Researcher: The target is a DUF2285 domain-containing protein from Mesorhizobium sp.

Target sequence: MEDEDWIDNEAPELAGVTPYDVAHFPTYVVLLMAQDKGIDWRKVARATLNIDPERQPERARRVWASHLARARWLATSGCDRLRSDLLQ

Starting binder: PLSAFLKIGIAFLRYADDGGGGVQAAAELEVMVDNGGYPDDKNKEFLKKIKKAFKKFEEAAAAPPPDDDDDDEIIDFLKELLKIFREYLKAQ

In silico complex, binder last:
């Protein structure tokens, strides 16, 4: 039950791709797409992060913002580092 | 196996961040699967489901004019993508 929607309050800030990131690539993809479409972050948090923004507004915002930032990093800088780190 | 998943995930991250379409991402991945030797049937099934989802979404966006109340349809599409991706990751 909780395993399907497990998500930390803060995404990793490490320079390399972590196992957490691999497990959450689907989340990262949909967050970036929702942002591109300008979808209300509250709707995104409820639908894709499974956090009720009315019951947990600060957590919903924190999770949404940190994971979106991680997704953007992975899409630009992290992809280059992922290739380098995995070849190690 | 993990390398194929990471390459697929990276391709979608790049297209999502660049504002590109999922149809283009799926097309590039099809080329990678055909040329790169990803023989796993799960990779091909995943790409087929992704292409179908994106094609359906793009047809909806092109035919009916989008408005602010159509967020629910976009949200439903994102939830479908999330499910397809998660099933693929779980199968790895």
């Amino acid at each position: 039950m909780e395993d399907e929607d497990w998500i930390d309050n803060e995404a990793p800030e490490l320079a390399g791709v972590t196992p957490y990131d691999v497990a959450h690539f689907p989340t990262y993809v949909v967050l970036l797409m929702a942002q591109d479409k300008g979808i209300d972050w509250r709707k995104v948090a409820r639908a894709t992060l499974n956090i009720d923004p009315e019951r947990q507004p600060e957590r919903a915002r924190r999770v949404w913002a940190s994971h979106l930032a991680r997704a953007r990093w992975l899409a630009t800088s992290g992809c280059d580092r992922l290739r380098s780190d995995l070849l190690q | 196996p993990l390398s194929a998943f990471l390459k697929i995930g990276i391709a979608f991250l790049r297209y999502a961040d660049d504002g590109g379409g999922g149809v283009q991402a799926a097309a590039e991945l099809e080329v990678m699967v055909d040329n790169g030797g990803y023989p796993d049937d799960k990779n091909k099934e995943f790409l087929k489901k992704i292409k179908k989802a994106f094609k359906k979404f793009e047809e909806a966006a092109a035919a009916p004019p989008p408005d602010d109340d159509d967020d629910d349809e976009i949200i439903d599409f994102l939830k479908e993508l999330l499910k397809i991706f998660r099933e693929y990751l779980k199968a790895q």

Modeller: Every structure and outcome here is a model's prediction, not an experimental result.

Researcher: Should I expect p.Phe12Ile/p.Ala16Val/p.Leu89Arg to boost binding?

Modeller: No, expect little change. In binder helix 1, Ile12 settles against target Val29, which phenylalanine only grazed, and Val16 reaches target Met33 as well as Leu32. In helix 4, Arg89 stays against target Ala23, adding a hydrogen bond to its backbone and a salt bridge to Glu4. These contacts bring no net gain, so the starting design remains the parent for the next round.

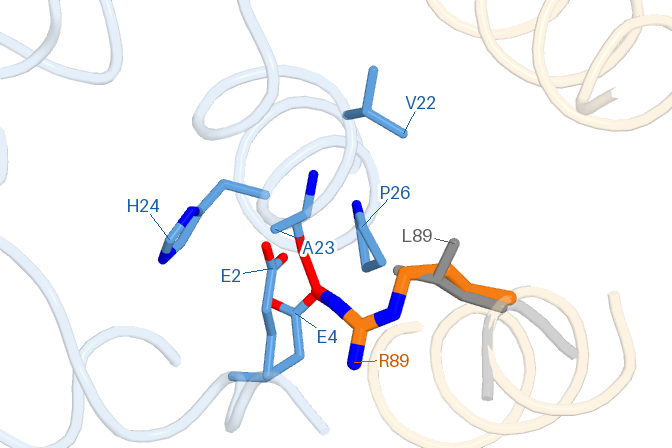
The binder's p.Leu89Arg near target Glu4 and Ala23, with the old side chain gray, the new one orange and target residues blue. Throughout, dashed lines are the polar contacts of just the one model drawn; some don't hold up in repeat predictions, and the text doesn't count them.

Researcher: Is the effect of p.Leu2Gly/p.Phe5Met/p.Lys79Trp on affinity positive, negative, or null?

Modeller: Negative, by prediction, so the parent stays. Phe5 in helix 1 lies against target Val22 and Phe25, whereas methionine merely brushes Val22. Gly2 gives up leucine's faint contact with that valine, and Trp79 in helix 4 hardly meets target Ala47, where lysine rested. All three loosen packing, so any could contribute.

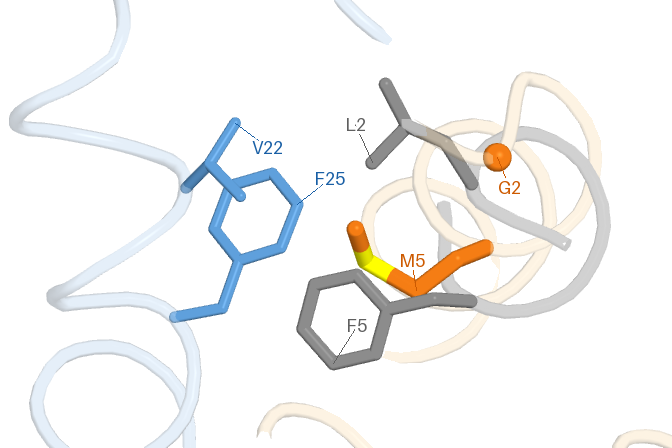
The binder's p.Phe5Met and p.Leu2Gly beside target Val22 and Phe25.

Researcher: Is binding impaired by p.Ile10Trp/p.Phe85Met/p.Leu89Val?

Modeller: No, it's predicted to be preserved. Trp10 in helix 1 keeps target Cys79 and trades Leu82 for Gly78 and Arg83. Met85 in helix 4 covers target Pro26 and Val29 as phenylalanine did, and Val89 moves from target Ala23 to Pro26. One nonpolar contact seems to substitute for another, and the parent is unchanged.

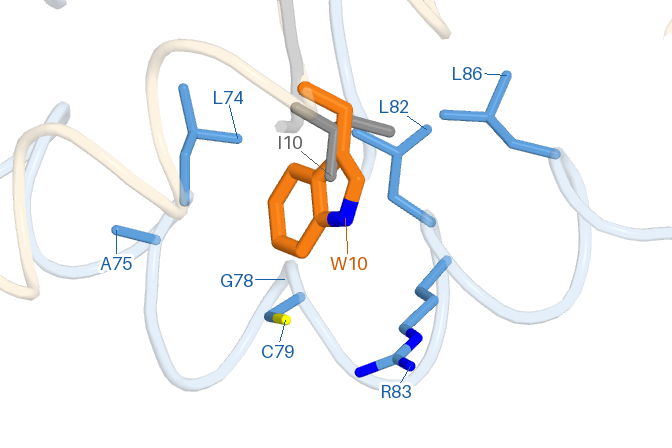
The binder's p.Ile10Trp near target Gly78, Cys79, Leu82 and Arg83.

Researcher: Should I expect p.Leu6Ile/p.Leu89Arg/p.Lys90Arg to boost binding?

Modeller: Yes, a boost is likely, and this becomes the parent. Ile6 in helix 1 adds target Val22 to leucine's contact with Phe25. Arg89 again hydrogen-bonds to the target's Ala23 backbone, and Arg90 forms a salt bridge with target Glu4, where lysine had no lasting partner. Arginine's long reach and positive charge plausibly suit this acidic stretch, though Arg89 also appears in the neutral first round and can't take the credit alone.

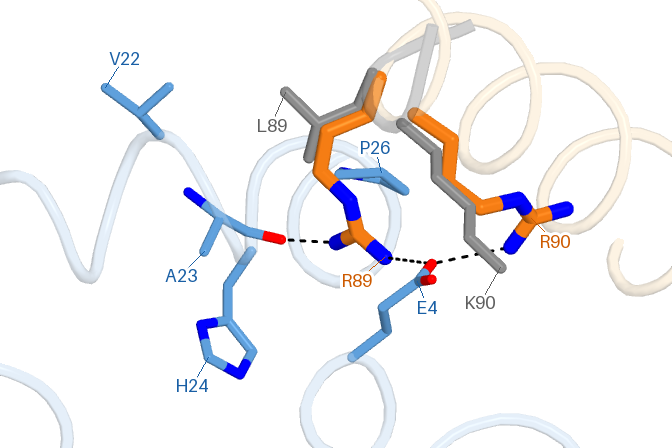
The binder's p.Leu89Arg and p.Lys90Arg near target Glu4 and Ala23.

Researcher: Is the effect of p.Leu13Ile/p.Arg14Lys on affinity positive, negative, or null?

Modeller: Positive in the model, and both carry forward. Residue 13 of helix 1 sits in a hydrophobic patch between two target helices. Isoleucine keeps target Phe25, Tyr28, Leu74 and Ala75 but releases Val29 and Leu32, and binder Asp17 now meets Leu32. Lys14 touches target Ala75 and Cys79 just as arginine did. The contacts don't explain the gain, though isoleucine's shape may fit better.

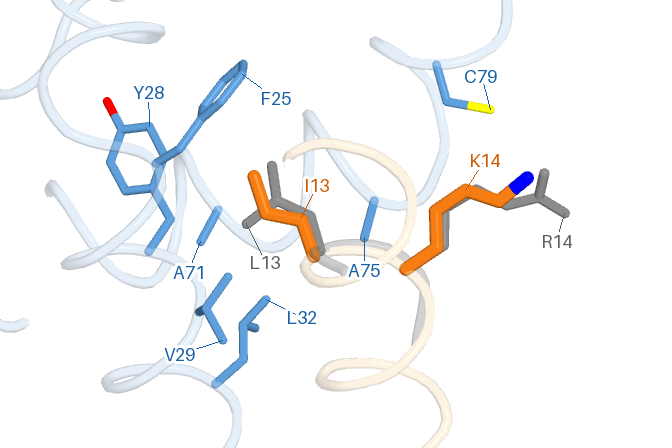
The binder's p.Leu13Ile and p.Arg14Lys among target Phe25, Tyr28, Ala75 and Cys79.

Researcher: Is binding impaired by p.Ile10Leu/p.Glu59Ala/p.Phe85Leu?

Modeller: Yes, the prediction is weaker binding, so none is kept. Leu10 holds target Phe25 but loses Cys79 and Leu82, and binder Lys14 leaves target Ala75. Residue 59 in helix 3 has no stable target contact either way. Leu85 still meets target Pro26 and Val29, though with less surface than a ring offers. This round can't separate the causes.

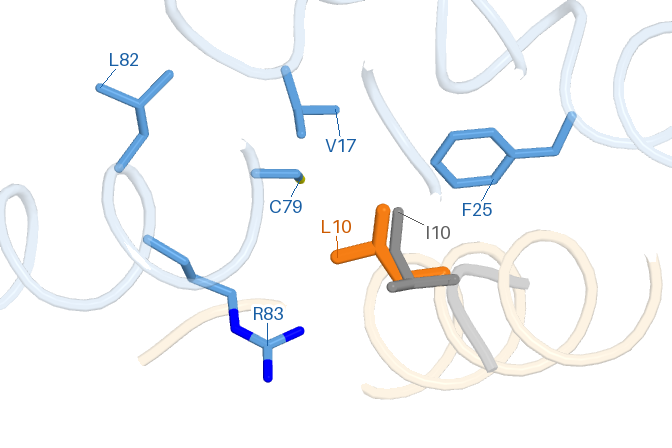
The binder's p.Ile10Leu near target Phe25, Cys79 and Leu82.

Researcher: Should I expect p.Leu2Met/p.Ile6Met/p.Gly19Val to boost binding?

Modeller: No, expect a decline, and the parent stands. Met6 keeps target Val22 and finds Val17, but abandons Phe25 and Leu82. In the binder's loops, residue 2 swaps packing against target Leu86 for a glancing touch on Val22, and Val19 loses glycine's slight contact with target Asp36. Flexible methionines may anchor this end less well than branched side chains.

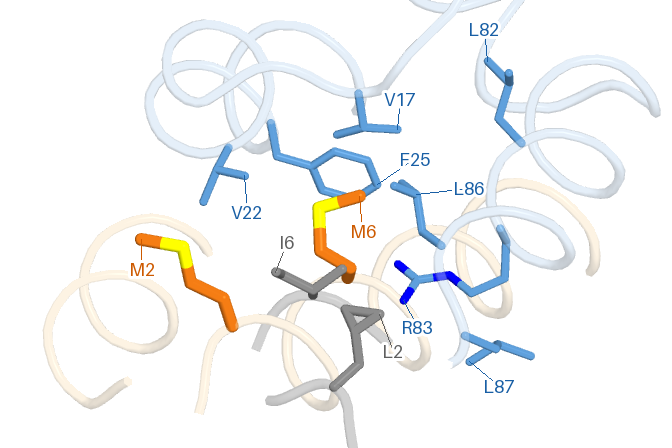
The binder's p.Ile6Met and p.Leu2Met near target Val17, Val22, Phe25 and Leu86.

Researcher: Is the effect of p.Phe12Gln/p.Phe85Leu on affinity positive, negative, or null?

Modeller: Strongly negative, as modelled, so both are dropped. The contacts say little about why. Gln12 skims target Val29 as phenylalanine did, and Leu85 retains target Pro26 and Val29. Since isoleucine at 12 and methionine at 85 appear in neutral rounds, neither ring seems essential. Perhaps polar glutamine disturbs the binder's own packing while leucine fills its site less well.

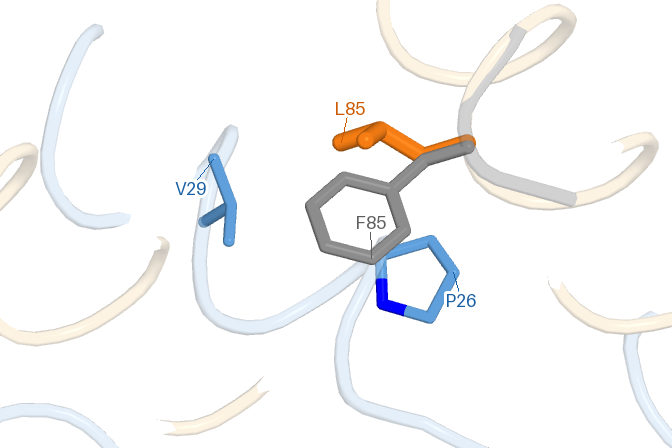
The binder's p.Phe85Leu against target Pro26 and Val29.

Researcher: Is binding impaired by p.Lys7Ala/p.Ile10Leu?

Modeller: No, computed binding is about the same, and the parent stays. Residue 7 in helix 1 has no firm target contact before or after. Leu10 keeps target Phe25 and Leu82 while losing Cys79, and binder Lys14 again leaves target Ala75. Leucine looks tolerable here, which shifts suspicion for the earlier decline toward p.Phe85Leu or p.Glu59Ala.

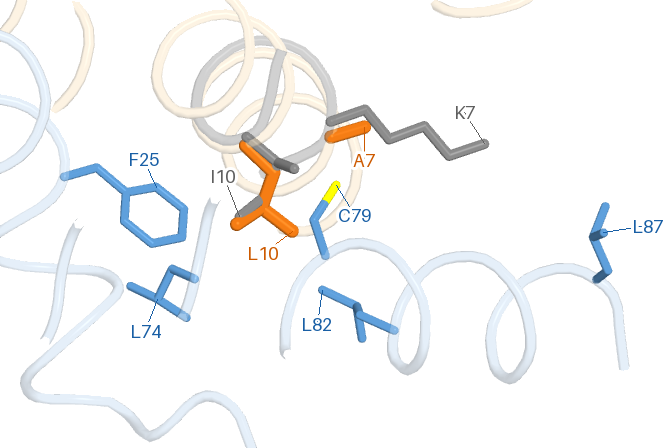
The binder's p.Ile10Leu and p.Lys7Ala near target Phe25, Cys79 and Leu82.

Researcher: Should I expect p.Ile13Met/p.Ala16Val/p.Phe54His to boost binding?

Modeller: No, expect weaker binding, so these are discarded. Met13 adds target Val29 and Leu32 to isoleucine's partners, and Val16 adds target Met33. In helix 3, however, Phe54 presses on that methionine, while the smaller, more polar histidine scarcely reaches it. That loss may matter, or the larger helix 1 residues may crowd the interface.

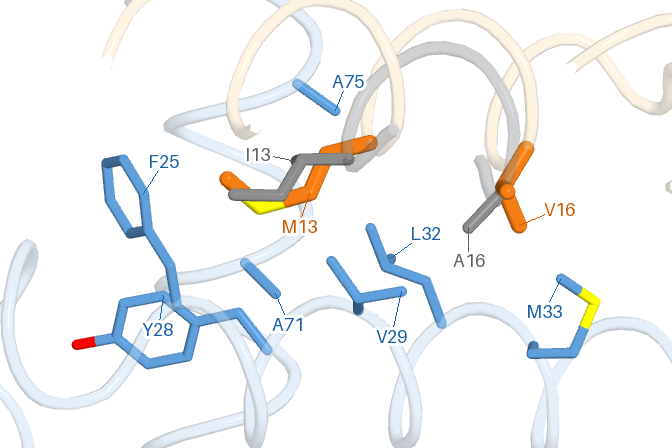
The binder's p.Ile13Met and p.Ala16Val among target Phe25, Tyr28, Val29, Leu32 and Met33.

Researcher: Is the effect of p.Ile13Tyr/p.Gly19Asn/p.Phe85Ile on affinity positive, negative, or null?

Modeller: Heavily negative in the prediction, leaving the parent in place. Tyr13 meets target Leu32 and Ala75 but loses Phe25, Tyr28 and Leu74. Nearby, binder Phe5, Ile10 and Lys14 also shed contacts. Asn19 has no lasting partner, and Ile85 adds target Phe25 to Pro26 and Val29. A bulky ring with a polar tip probably keeps helix 1 from seating properly, although the other mutations may contribute.

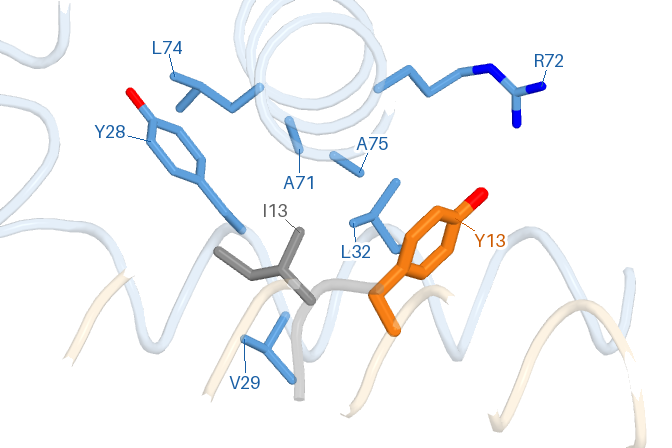
The binder's p.Ile13Tyr near target Tyr28, Leu32, Leu74 and Ala75.

Researcher: Is binding impaired by p.Lys7Met/p.Ile13Gly/p.Leu82Val?

Modeller: Yes, severely, according to the model, and nothing carries forward. Gly13 has no side chain to fill the hydrophobic patch and only grazes target Ala75. Glycine also tends to destabilize helices. In helix 4, the shorter Val82 keeps target Val30 but loses Pro26 and Thr48, while Met7 stays clear of the target. Both main binding helices lose packing, which likely explains the large drop.

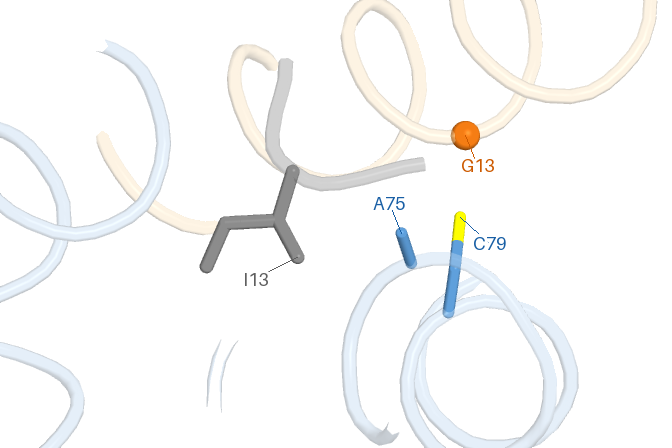
The binder's p.Ile13Gly near target Ala75 and Cys79, with the old binder laid onto the new pose.

Researcher: Should I expect p.Phe5Val/p.Ile13Phe to boost binding?

Modeller: No, expect a steep decline, so the parent holds. Val5 falls almost out of reach of target Val22 and Phe25. Phe13 keeps isoleucine's partners and adds target Val29 and Leu32, yet binder Lys14 and Asp17 both leave target Ala75, and Asp17 leaves Leu32 too. I infer that the ring props its neighbours away while valine leaves a gap.

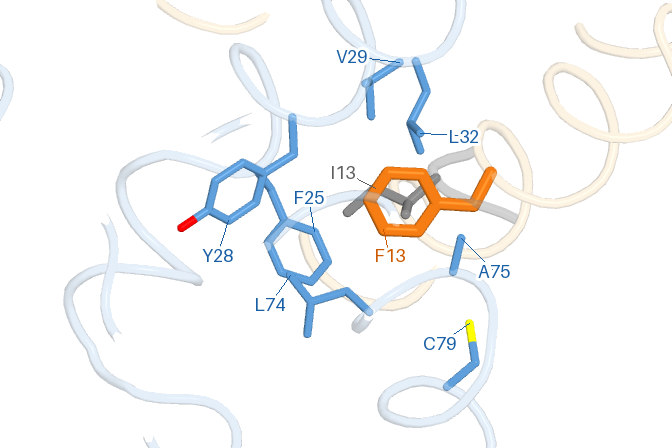
The binder's p.Ile13Phe among target Phe25, Tyr28, Val29, Leu32, Leu74 and Ala75.

Researcher: Is the effect of p.Lys14Arg/p.Phe54Tyr/p.Leu78Met on affinity positive, negative, or null?

Modeller: The predicted effect is negative, and the parent stays. Arg14 keeps target Ala75 and Cys79 but brings its positive charge near target Arg83. Tyr54 still rests on target Met33. In helix 4, Met78 retains target Val30 and Ala34 but exchanges Met33 for Thr48, and binder Ile75 loses target Ala47. Repulsion or the rearranged packing could be responsible.

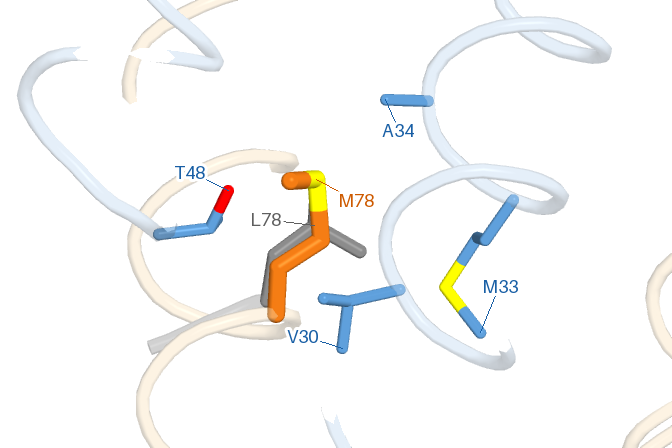
The binder's p.Leu78Met among target Val30, Met33, Ala34 and Thr48.

Researcher: Is binding impaired by p.Asp71Glu/p.Ile75Gln?

Modeller: Yes, it's expected to be impaired, so neither is adopted. In helix 4, Asp71 touches target Ile39 and forms a salt bridge with Lys43. The longer glutamate leaves Ile39 and pairs with target Arg46 instead. Polar Gln75 keeps target Ala47 but loses isoleucine's packing on Ile39 and Lys43. The whole binder shifts, and its Phe5 and Ile6 come off target Phe25, suggesting that this corner helps position the distant end too.

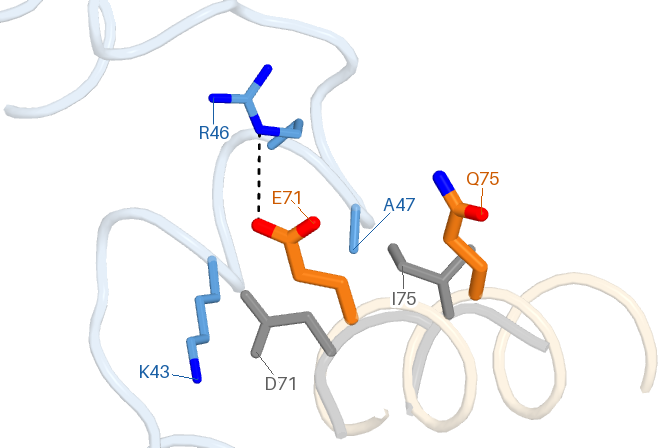
The binder's p.Asp71Glu and p.Ile75Gln near target Lys43, Arg46 and Ala47, with the old binder laid onto the new pose.

Researcher: Should I expect p.Ile13Met/p.Asp17Asn/p.Phe85Leu to boost binding?

Modeller: No, a decline is likely, and the parent is retained. Met13 again spreads onto target Val29 and Leu32. Asn17 in helix 1 keeps target Leu32 and Ala75 but, being neutral, loses aspartate's salt bridge to Arg72. Leu85 keeps the same partners as phenylalanine. Met13 and Leu85 each appear in earlier setbacks, so the lost bridge needn't be the cause.

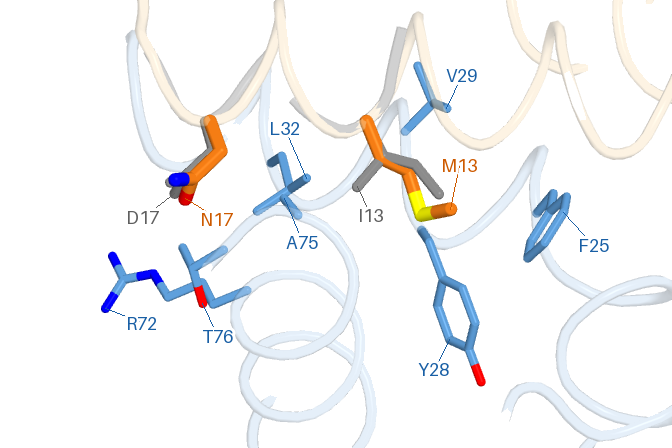
The binder's p.Ile13Met and p.Asp17Asn near target Val29, Leu32, Arg72 and Ala75.

Researcher: Is the effect of p.Phe5Leu/p.Ile10Tyr/p.Lys79Val on affinity positive, negative, or null?

Modeller: Negative, the model says, so these are set aside. Leu5 keeps target Val22, Tyr10 keeps target Cys79 and Leu82, and Val79 replaces lysine against target Ala47. Both Leu5 and Tyr10 lose target Phe25, though. Each replacement of binder Phe5 so far weakens that contact and accompanies a decline, hinting that ring-to-ring packing matters.

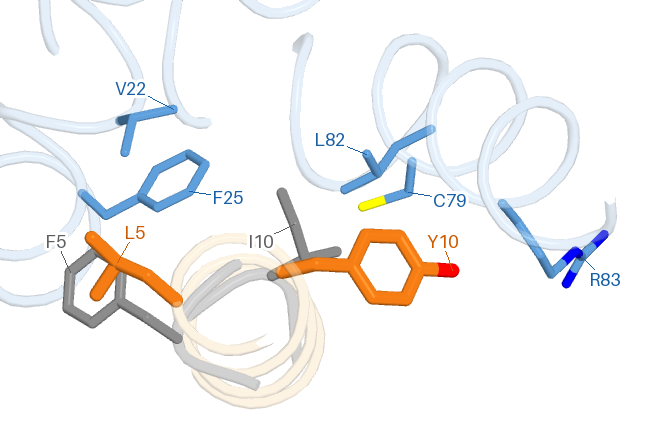
The binder's p.Ile10Tyr and p.Phe5Leu near target Val22, Phe25, Cys79 and Leu82.

Researcher: Is binding impaired by p.Ile10Leu/p.Asp17Asn/p.Pro64Arg?

Modeller: Not at all; it's predicted to be enhanced, and this is the new parent. Here Leu10 holds target Phe25, Cys79 and Leu82, as isoleucine did. Asn17 stays on target Leu32 and Ala75 without the Arg72 bridge, and Arg64, in a loop, makes no persistent target contact. Elsewhere, binder Arg89 gains a salt bridge with target Asp5, and binder Lys14 moves from target Ala75 and Cys79 to Arg83. The new bridge may help, but the contacts single out no mutation.

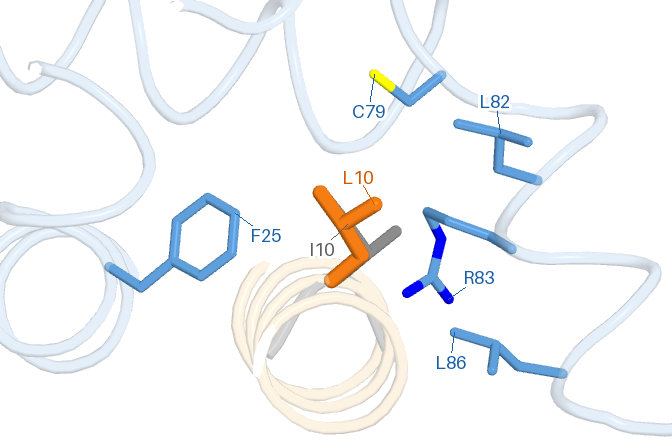
The binder's p.Ile10Leu among target Phe25, Cys79 and Leu82.

Researcher: Should I expect p.Ala16Val/p.Ile74Leu to boost binding?

Modeller: No, expect a decline, so neither is kept. Val16 holds target Leu32 but trades Val29 for Met33. In helix 4, Leu74 keeps target Ile39 and loses Lys37. Binder Asp71 also leaves Ile39, and binder Arg86 loses its salt bridge to target Asp5. Small shape changes seem to loosen the fit, and since Val16 appears in a neutral round too, it may not be the cause.

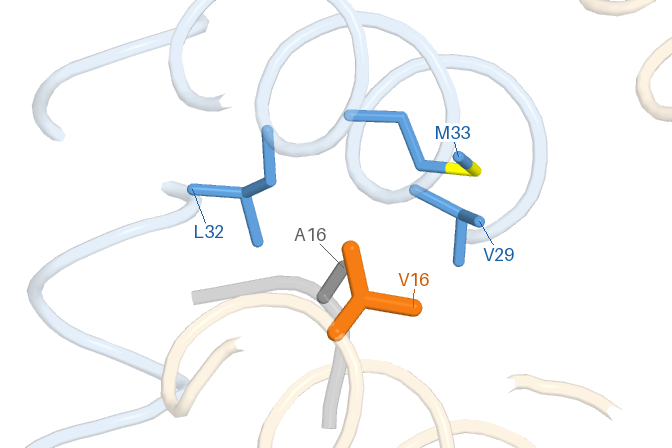
The binder's p.Ala16Val beside target Val29, Leu32 and Met33.

Researcher: Which design comes out best overall?

Modeller: The one carrying p.Leu6Ile/p.Ile10Leu/p.Leu13Ile/p.Arg14Lys/p.Asp17Asn/p.Pro64Arg/p.Leu89Arg/p.Lys90Arg. It is predicted to bind far better than the starting design, with a confidently modelled interface.

Its sequence: PLSAFIKIGLAFIKYANDGGGGVQAAAELEVMVDNGGYPDDKNKEFLKKIKKAFKKFEEAAAARPPDDDDDDEIIDFLKELLKIFREYRRAQ

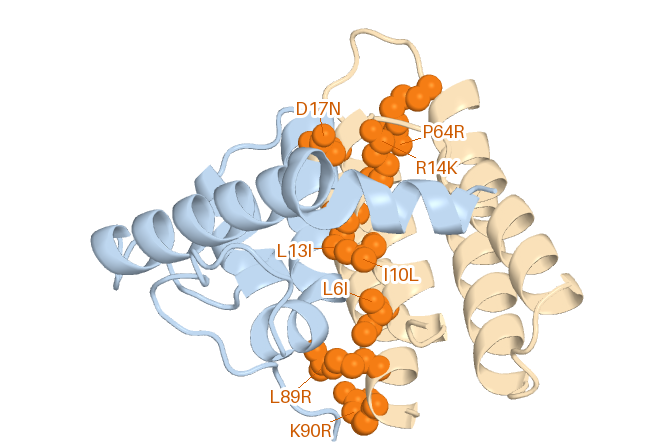
The whole final complex, with the target pale blue, the binder pale orange and side chains that differ from the start as orange spheres.

Researcher: What does this target want from a binder?

Modeller: The predictions favor two helices laid across a mostly hydrophobic face, though mutations come in groups, so individual preferences are inferences. On binder helix 1, they favor Phe5 and Ile6 against target Val22 and Phe25, leucine or isoleucine at 10 near target Cys79 and Leu82, and isoleucine at 13 among target Phe25, Tyr28, Leu74 and Ala75. Alanine suffices at 16, and 17 needs no charge.

On helix 4, they favor nonpolar Ile74, Ile75, Leu78, Leu82 and Phe85 along the target surface from Ile39 to Pro26, with binder Phe54 covering target Met33. Charges suit the edges, where binder Asp71 pairs with target Lys43 and binder Arg86 and Arg89 with target Asp5.

They disfavor glycine, methionine or an aromatic ring at binder position 13, replacing Phe5, leucine or isoleucine at 85, and polar residues at 12, 54 or 75. Above all, they favor side chains that fit without displacing their neighbours, since touching more of the target doesn't reliably improve predicted binding.